Redesigning an antibody against a DUF1934 protein

An aspartate in a loop between two strands was the landmark of this site, which also offered aromatic side chains and a second loop bearing alanine and glutamine. The target was a DUF1934 domain-containing protein from Lactobacillaceae, and the binder was an antibody Fv. All structures and binding effects here are model predictions, not experimental findings.

Target: MSATNNERPVSVKLQTTIHQDGDKETFTFTETGTLVEMNGTAYLRYTEHQAGFETPVTFKVRPNGEVSLKRSGESATHLRFMADQTIPTRYTTAQGSMLLDVQTTTLSANVADSFDSGIVEIAYSLLTGETILGDYTLRLEFNVN

Starting antibody: VH: EVQLQQSGPVLVKPGASVKISCKASGYTEDSNTMHWVRQSNGKSLEWIGRINTNSGSASYKHNFKDKASLTVDKSSSTAYMELHSLTSEDSAVYYCARGVFDYWGQGTTLTVSS VL: QAVVTQESALTTSPGETVTLTCRSSTGAFTYDQRVNWVQEKPDHLFTGLIAGRTNRLPGVPARFSGSLIGDKAALTITGAQTEDEAIYFCALRGLIPNVFGGGTKLTVL

Folding the sequences together gives this model.
């Protein structure tokens, strides 16, 4: 019996809006990948394509309400979100790596009991110390094919 | 049209402090960030830091944390940069620039000479 | 610390297409890397051209375009004009710091 019975093809749309330095920019990815459910946790795995780069992504929604977004590769990031919490992380960019706090201001995760669809919406800020460096909104929609 | 008007050129002795102003006019309410940048001998540009003009919250490049202090006076739409403990290596033209570096002040020449 | 590298000088002719490049010492750009392009004309006259990744700022002529390809950011001038003779800086926008390149002197003959 194949272990792939847990793997389901999924369509993912991720939209992130960045407000920084008086500027607003929206990034949108529409990708296909796989969904795995394990112990109430949804794992979405897909690859983002932009400017000739491919970035592996794992998006996770846990039953306790924690959401995480991990981007692997040359500029690796691992953002963890929990309603009304601030969670430290290492943030890696072309300018280098730094320790930042991820402050979640709102989090809504609406995942079907069957895990065949969901909408996750998050508003958060990135901080160093008490200084806000940028404000973000993130919306991920997924549907199993 | 957005205009950024900076204070005039400054000549000081080593060890002094100076305060450079940048008055914004004609801007839209979309931008709340003011950057400070210096241009030293020739053409190189060095980012110093930025300030949120609404909250007054500032962040700095690491090597400028003890050199520069950024403030803002919202009532006059004026941003300030104070430079401390000046040496001849701080001689440069200093600029303010809005948000996405779209509009720049005319520059303030700072000369530190014994 | 990132070092941002640009060509020191380029020469073109009116009507030609020229591309200026900008590279980071830390390697390829991520999806969220924003690169600004700024023009310096004589007497320290600075004007923004490109913000974000490819967004031309208001009032900037359509001949200017920005792109990100591999480990490079590029400013392309399609049909260069004599008034485009200037120094062009790229800036890698980050949370902290923003990092400028050394500038490219463009000569239009």
């Amino acid at each position: 019996m194949s272990a792939t019975n847990n793997e389901r093809p999924v369509s993912v749309k991720l939209q992130t809006t960045i407000h920084q330095d008086g500027d607003k920019e929206t990034f949108t990815f529409t990708e296909t990948g796989t969904l795995v459910e394990m112990n109430g946790t949804a794992y979405l795995r897909y690859t983002e394509h932009q400017a000739g780069f491919e970035t592996p992504v794992t998006f996770k929604v846990r039953p306790n309400g924690e959401v995480s977004l991990k981007r692997s590769g040359e500029s690796a990031t691992h953002l963890r979100f929990m309603a009304d919490q601030t969670i430290p992380t290492r943030y890696t960019t072309a300018q280098g790596s730094m320790l930042l706090d991820v402050q979640t201001t709102t989090l809504s995760a609406n995942v079907a009991d069957s895990f065949d669809s969901g909408i996750v919406e998050i508003a958060y800020s990135l901080l160093t110390g008490e200084t806000i460096l940028g404000d973000y909104t993130l919306r991920l929609e997924f549907n199993v094919n | 049209e957005v205009q950024l008007q900076q204070s005039g050129p400054v000549l000081v002795k080593p060890g002094a402090s100076v305060k450079i102003s940048c008055k914004a006019s004609g801007y839209t309410e979309d931008s709340n960030t003011m950057h400070w940048v210096r241009q030293s001998n020739g053409k190189s540009l060095e980012w110093i830091g930025r300030i949120n003009t609404n909250s007054g919250s500032a962040s700095y490049k690491h090597n400028f944390k003890d050199k520069a202090s950024l403030t803002v006076d919202k009532s006059s739409s004026t941003a300030y940069m104070e430079l401390h403990s000046l040496t001849s290596e701080d001689s440069a033209v200093y600029y303010c620039a809005r948000g996405v570096f779209d509009y720049w002040g005319q520059g303030t020449t700072l000369t530190v000479s014994s | 610390q990132a070092v941002v590298t640009q060509e020191s000088a380029l020469t073109t002719s009116p009507g030609e297409t020229v591309t200026l490049t900008c590279r980071s010492s830390t390697g390829a750009f991520t999806y969220d890397q924003r690169v600004n392009w700024v023009q310096e004309k004589p007497d320290h006259l600075f004007t923004g051209l490109i913000a974000g990744r490819t967004n031309r700022l208001p009032g900037v002529p359509a001949r200017f375009s920005g792109s990100l390809i591999g480990d490079k950011a590029a400013l392309t001038i399609t049909g260069a004009q004599t008034e485009d003779e200037a120094i062009y800086f790229c800036a890698l926008r980050g949370l902290i710091p923003n990092v400028f390149g050394g500038g490219t002197k463009l000569t239009v003959l």

HC and LC mark the antibody's heavy and light chains, each numbered sequentially. Residues without either label belong to the target. Each mutant was compared with the parent sequence, the best design up to that point.

1. The first mutant combined HC N32Y and LC A28P. HC N32 had no lasting target contact, while LC A28 rested against F53. With both applied, predicted binding strengthened, and this became the parent sequence. LC P28 still met F53, HC Y32 made no stable contact, and LC A2 gained a backbone hydrogen bond with A94. Proline may have stiffened CDR-L1, but neither mutation was tested alone.

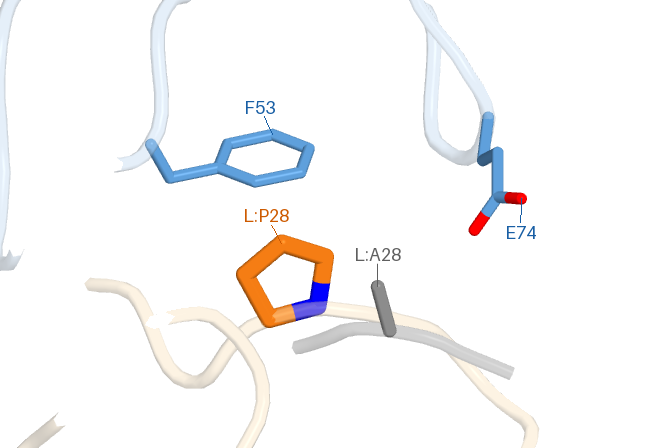
LC A28P near target F53 and E74, with the old side chain gray, the new one orange and target residues blue. The close-ups each come from a single predicted structure, whose polar contacts are dashed; the discussion ignores those that don't recur across predictions.

2. Next came LC L92Y and LC P97L in CDR-L3. LC L92 had grazed A94, and LC P97 had lain against A94 and Q95. Here is what the pair did in the model: it lowered affinity. Neither replacement held on to the target, suggesting that the compact proline suited this loop or that tyrosine disturbed its surroundings.

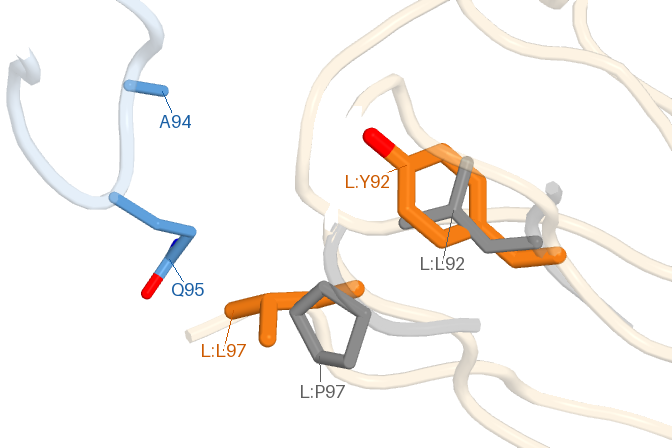
LC P97L and LC L92Y near target A94 and Q95.

3. This mutant carried HC T33A, LC V35A and LC R53H. HC T33 had touched D21, LC V35 had no persistent contact, and LC R53 had bonded to E25 and leaned on F27. In silico, affinity improved, and all three mutations entered the parent sequence. HC A33 added a backbone-to-backbone hydrogen bond with D21, perhaps because a smaller side chain let the loop approach. LC H53 kept F27 but gave up E25, and LC A35 stayed out of contact. The credit could not be divided.

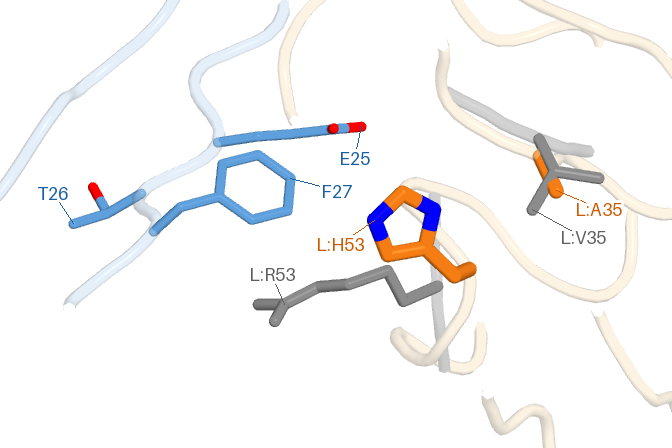
LC R53H and LC V35A, with target E25, T26 and F27.

4. LC R93E reversed the charge of an arginine that had hydrogen-bonded to Q20 and formed salt bridges with D21 and E25. Predicted recognition deteriorated sharply. The glutamate made none of those bonds and sat close to D21, so repulsion probably compounded the lost attraction.

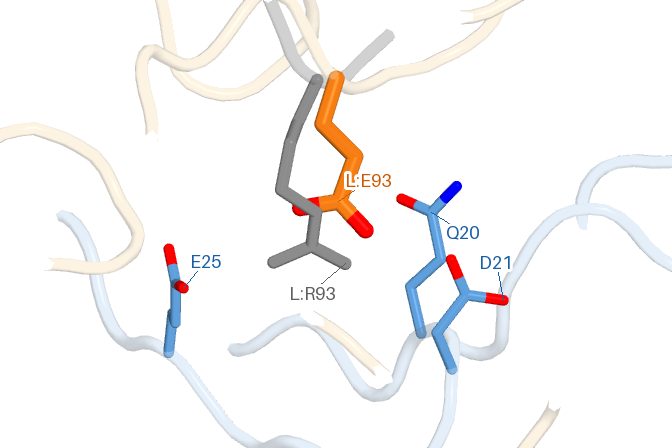
LC R93E beside target Q20, D21 and E25.

5. HC G99N, LC R93L and LC I96V came together. HC G99 had skimmed D21 and D23, and LC R93 had held Q20, D21 and E25. LC I96 had nestled against M98 and L133, its backbone bonded to T93. The modelled grip was far looser than before. HC N99 reached G22, but LC L93 only brushed D21 and LC V96 only brushed M98. Losing both charge pairing and hydrophobic contact was a plausible cause.

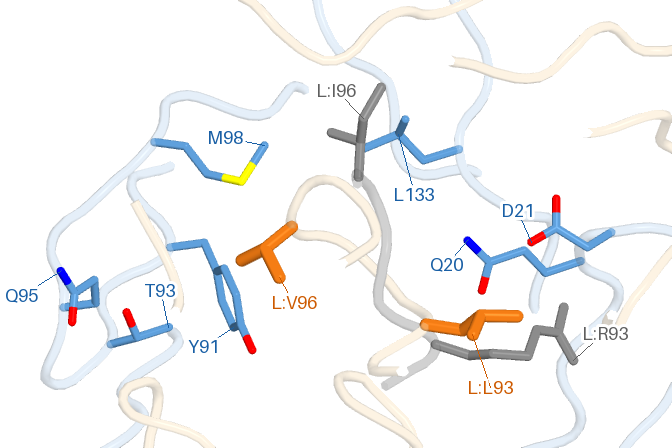
LC I96V and LC R93L among target Q20, D21, T93, M98 and L133.

6. This mutant joined LC P28A, LC R93K and LC I96F, at positions that had contacted F53, the acidic patch around D21, and the M98/L133 surface, respectively. The computed change in binding was a decrease. LC A28 kept F53 and gained a backbone bond to E74, while LC K93 kept Q20 and D21 but not E25. LC F96 met Y91, T93 and M98 but left L133. This mutant alone could not assign the blame.

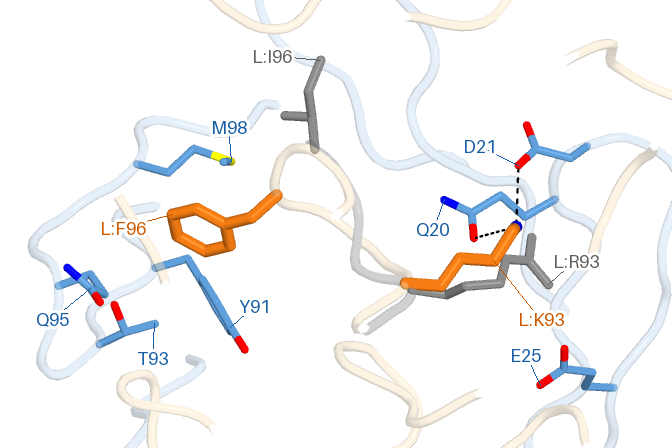
LC I96F and LC R93K with target Q20, D21, E25, Y91, T93 and M98.

7. HC Y32I and HC R50K replaced a tyrosine that by now touched G22 and an arginine paired with D21. With these applied, predicted binding stayed about the same, and the parent sequence was kept. Isoleucine still touched G22 and lysine still paired with D21, so each apparently did its predecessor's job.

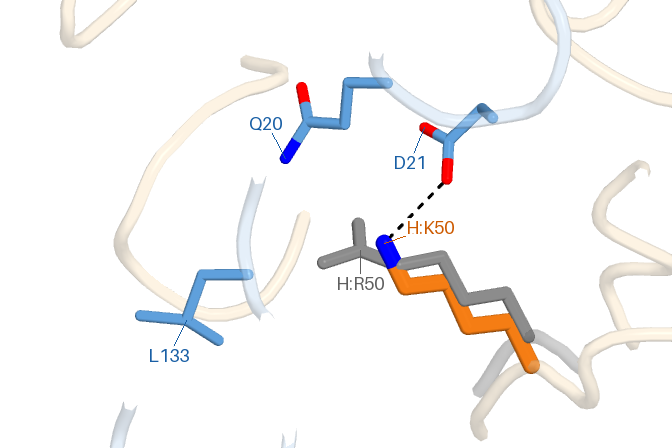
HC R50K near target Q20, D21 and L133.

8. HC S59G, LC R34L and LC L92M followed. HC S59 had lightly touched T131 and L133, and LC L92 had grazed A94. LC R34 had lain across I18 and F27, hydrogen-bonded to Q20 and formed a salt bridge with E25. The trio greatly lowered predicted affinity. The antibody could not be placed reliably on the target, leaving no new contacts to interpret. The well-connected LC R34 was the likeliest loss, though it was not isolated.

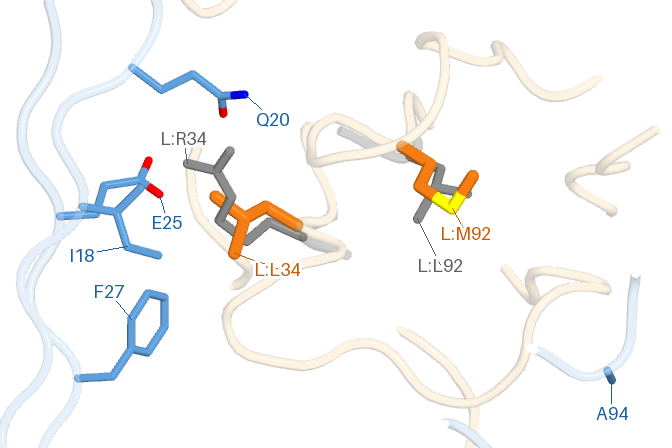
LC R34L and LC L92M with target I18, Q20, E25, F27 and A94.

9. LC R93L was then made alone, removing the arginine that engaged Q20, D21 and E25. In silico, affinity fell far below that of the parent sequence. Leucine found no lasting contact. Since a neutral residue was costly too, the position appeared to need positive charge, and this mutation could have been enough to explain mutant 5.

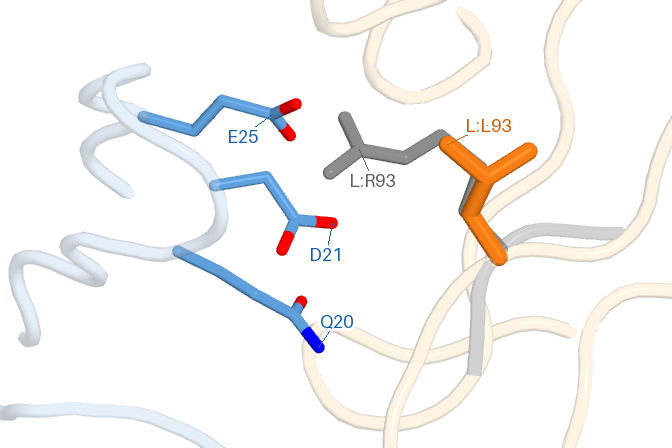
LC R93L beside target Q20, D21 and E25.

10. HC A33I enlarged the alanine that sat against D21 and shared a backbone hydrogen bond with it. Modelled recognition deteriorated greatly. Isoleucine still touched D21, but the bond was gone. Mutant 7 had lost that bond at no evident cost, so crowding by the branched side chain seemed the better explanation.

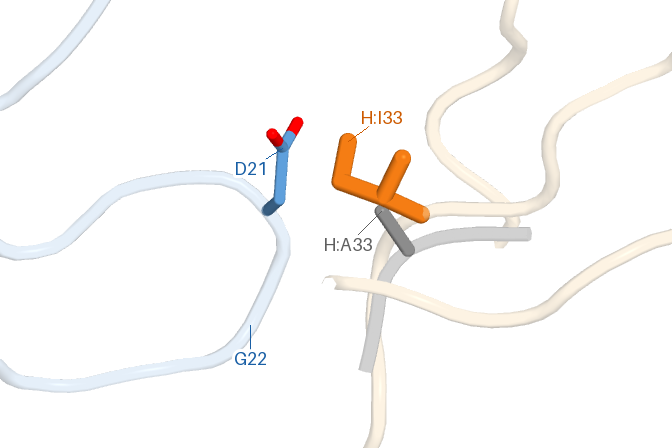
HC A33I beside target D21 and G22.

11. This mutant combined HC Y32N, HC A58N and HC G99R. HC Y32 had contacted G22, while HC A58 had brushed T131 and HC G99 had brushed D21 and D23. The predicted grip was about as tight as before, and the parent sequence stayed. Both asparagines kept their predecessors' contacts, and HC R99 bonded to the G22 backbone and paired with D23. Losses elsewhere, including the bond from LC R93 to Q20, may have offset these gains.

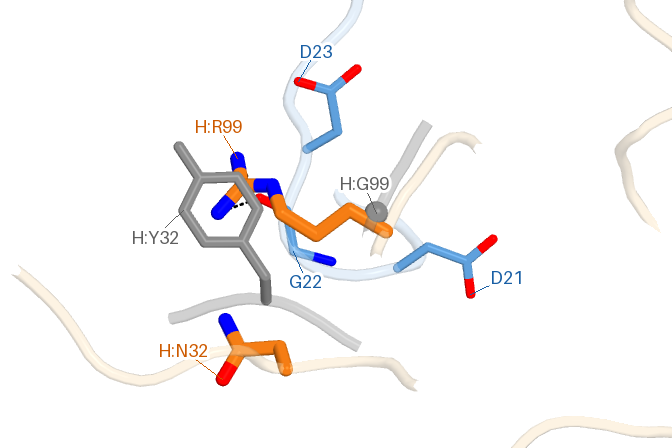
HC Y32N and HC G99R near target D21, G22 and D23.

12. HC Y32G, HC A33V and LC G52R were made together. The old heavy-chain residues had met G22 and D21, and LC G52 had skimmed E25 and F27. The computed change in binding was a large decrease. LC R52 formed salt bridges with D23 and E25, but HC G32 lost G22 and HC V33 lost the backbone bond to D21. Valine may have crowded the loop as isoleucine seemed to, although any of the mutations could have contributed.

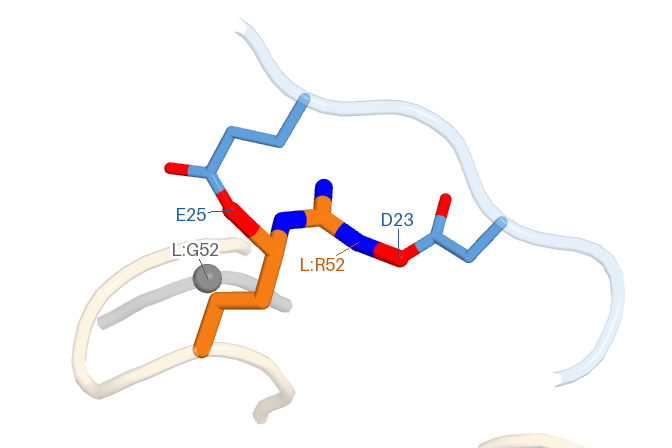
LC G52R near target D23 and E25.

13. HC S59N and LC H53L altered a serine at the fringe of T131 and L133 and a histidine resting on F27. With both applied, predicted binding weakened greatly. HC N59 stayed peripheral, while LC L53 left F27 and merely grazed Q50. Losing the ring-to-ring contact may have mattered, but the contacts did not fully explain so large a drop.

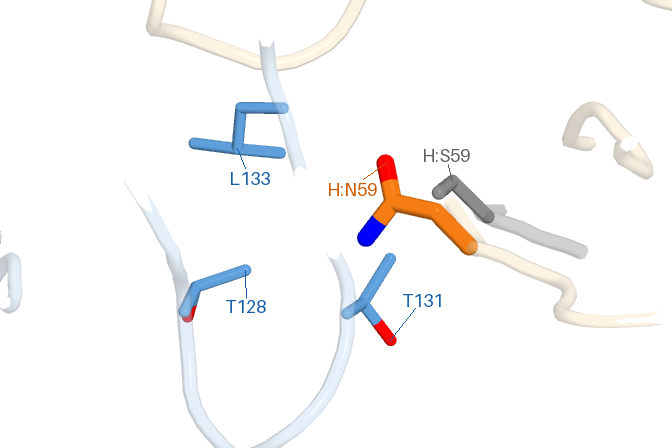
HC S59N near target T128, T131 and L133.

14. LC Y31F was paired with LC H53K. LC Y31 had fitted among T16, I18, F27, R71 and Y136, hydrogen-bonding to R71, and LC H53 had rested on F27. The pair lowered modelled affinity. The antibody shifted, and LC F31 lost I18, Y136 and the bond to R71, while LC K53 kept F27 and added bonds to E25 and T26. The tyrosine hydroxyl may have helped position the antibody, though the lysine could also have driven the shift.

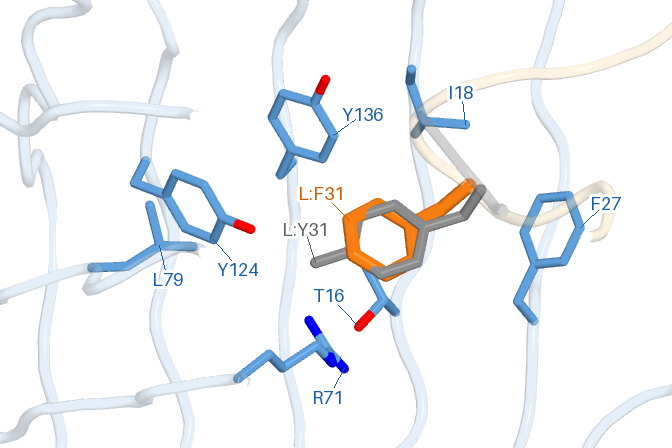
LC Y31F among target T16, I18, F27, R71 and Y136.

15. LC R93K alone exchanged the arginine that held Q20, D21 and E25 for another basic residue. In silico, affinity improved, and this became the parent sequence. Lysine kept only the D21 salt bridge, while the backbone of neighboring LC G94 bonded to Q20. Its slimmer tip may have let the loop settle, though the contacts did not clearly explain the gain. In hindsight, the decline in mutant 6 probably involved LC P28A or LC I96F.

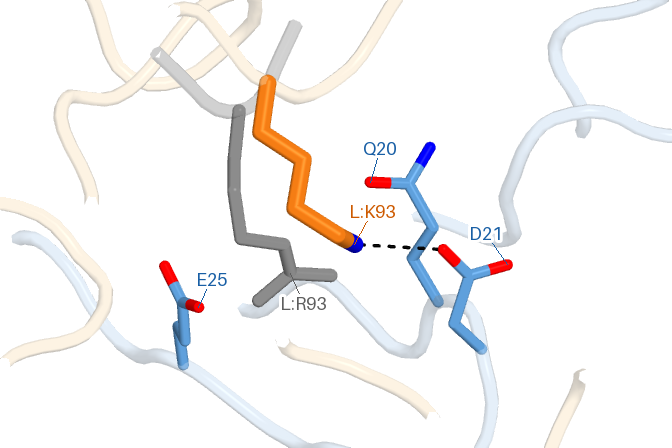
LC R93K beside target Q20, D21 and E25.

Mutant 15 was the best design overall, predicted to bind far better than the start. It carried HC N32Y and T33A, together with LC A28P, V35A, R53H and R93K.

Final antibody: VH: EVQLQQSGPVLVKPGASVKISCKASGYTEDSYAMHWVRQSNGKSLEWIGRINTNSGSASYKHNFKDKASLTVDKSSSTAYMELHSLTSEDSAVYYCARGVFDYWGQGTTLTVSS VL: QAVVTQESALTTSPGETVTLTCRSSTGPFTYDQRANWVQEKPDHLFTGLIAGHTNRLPGVPARFSGSLIGDKAALTITGAQTEDEAIYFCALKGLIPNVFGGGTKLTVL

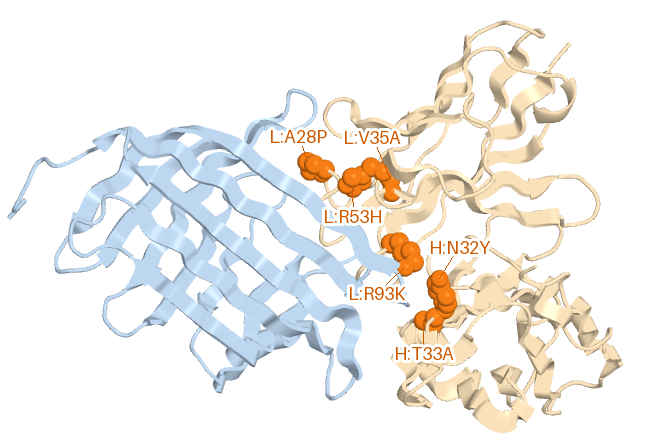
The final complex, with the target pale blue, the antibody pale orange and side chains that differ from the start as orange spheres.

For this target, the predictions favored surrounding D21 with positive charge and hydrogen bonds: lysine ahead of arginine at LC 93, either one at HC 50, histidine at HC 35, and a small alanine at HC 33. They disfavored leucine or glutamate at LC 93 and bulky, branched residues at HC 33. HC 32 was more tolerant, and designs with added salt bridges to D23 or E25 gained nothing overall.

On less direct evidence from combined mutations, the predictions also favored LC Y31 for the F27/R71 surface, LC R34 for Q20 and E25, LC H53 against F27 and LC P28 against F53. The best design kept hydrophobic LC L95 and LC I96 against Y91 and L133, with compact LC P97 beside A94 and Q95.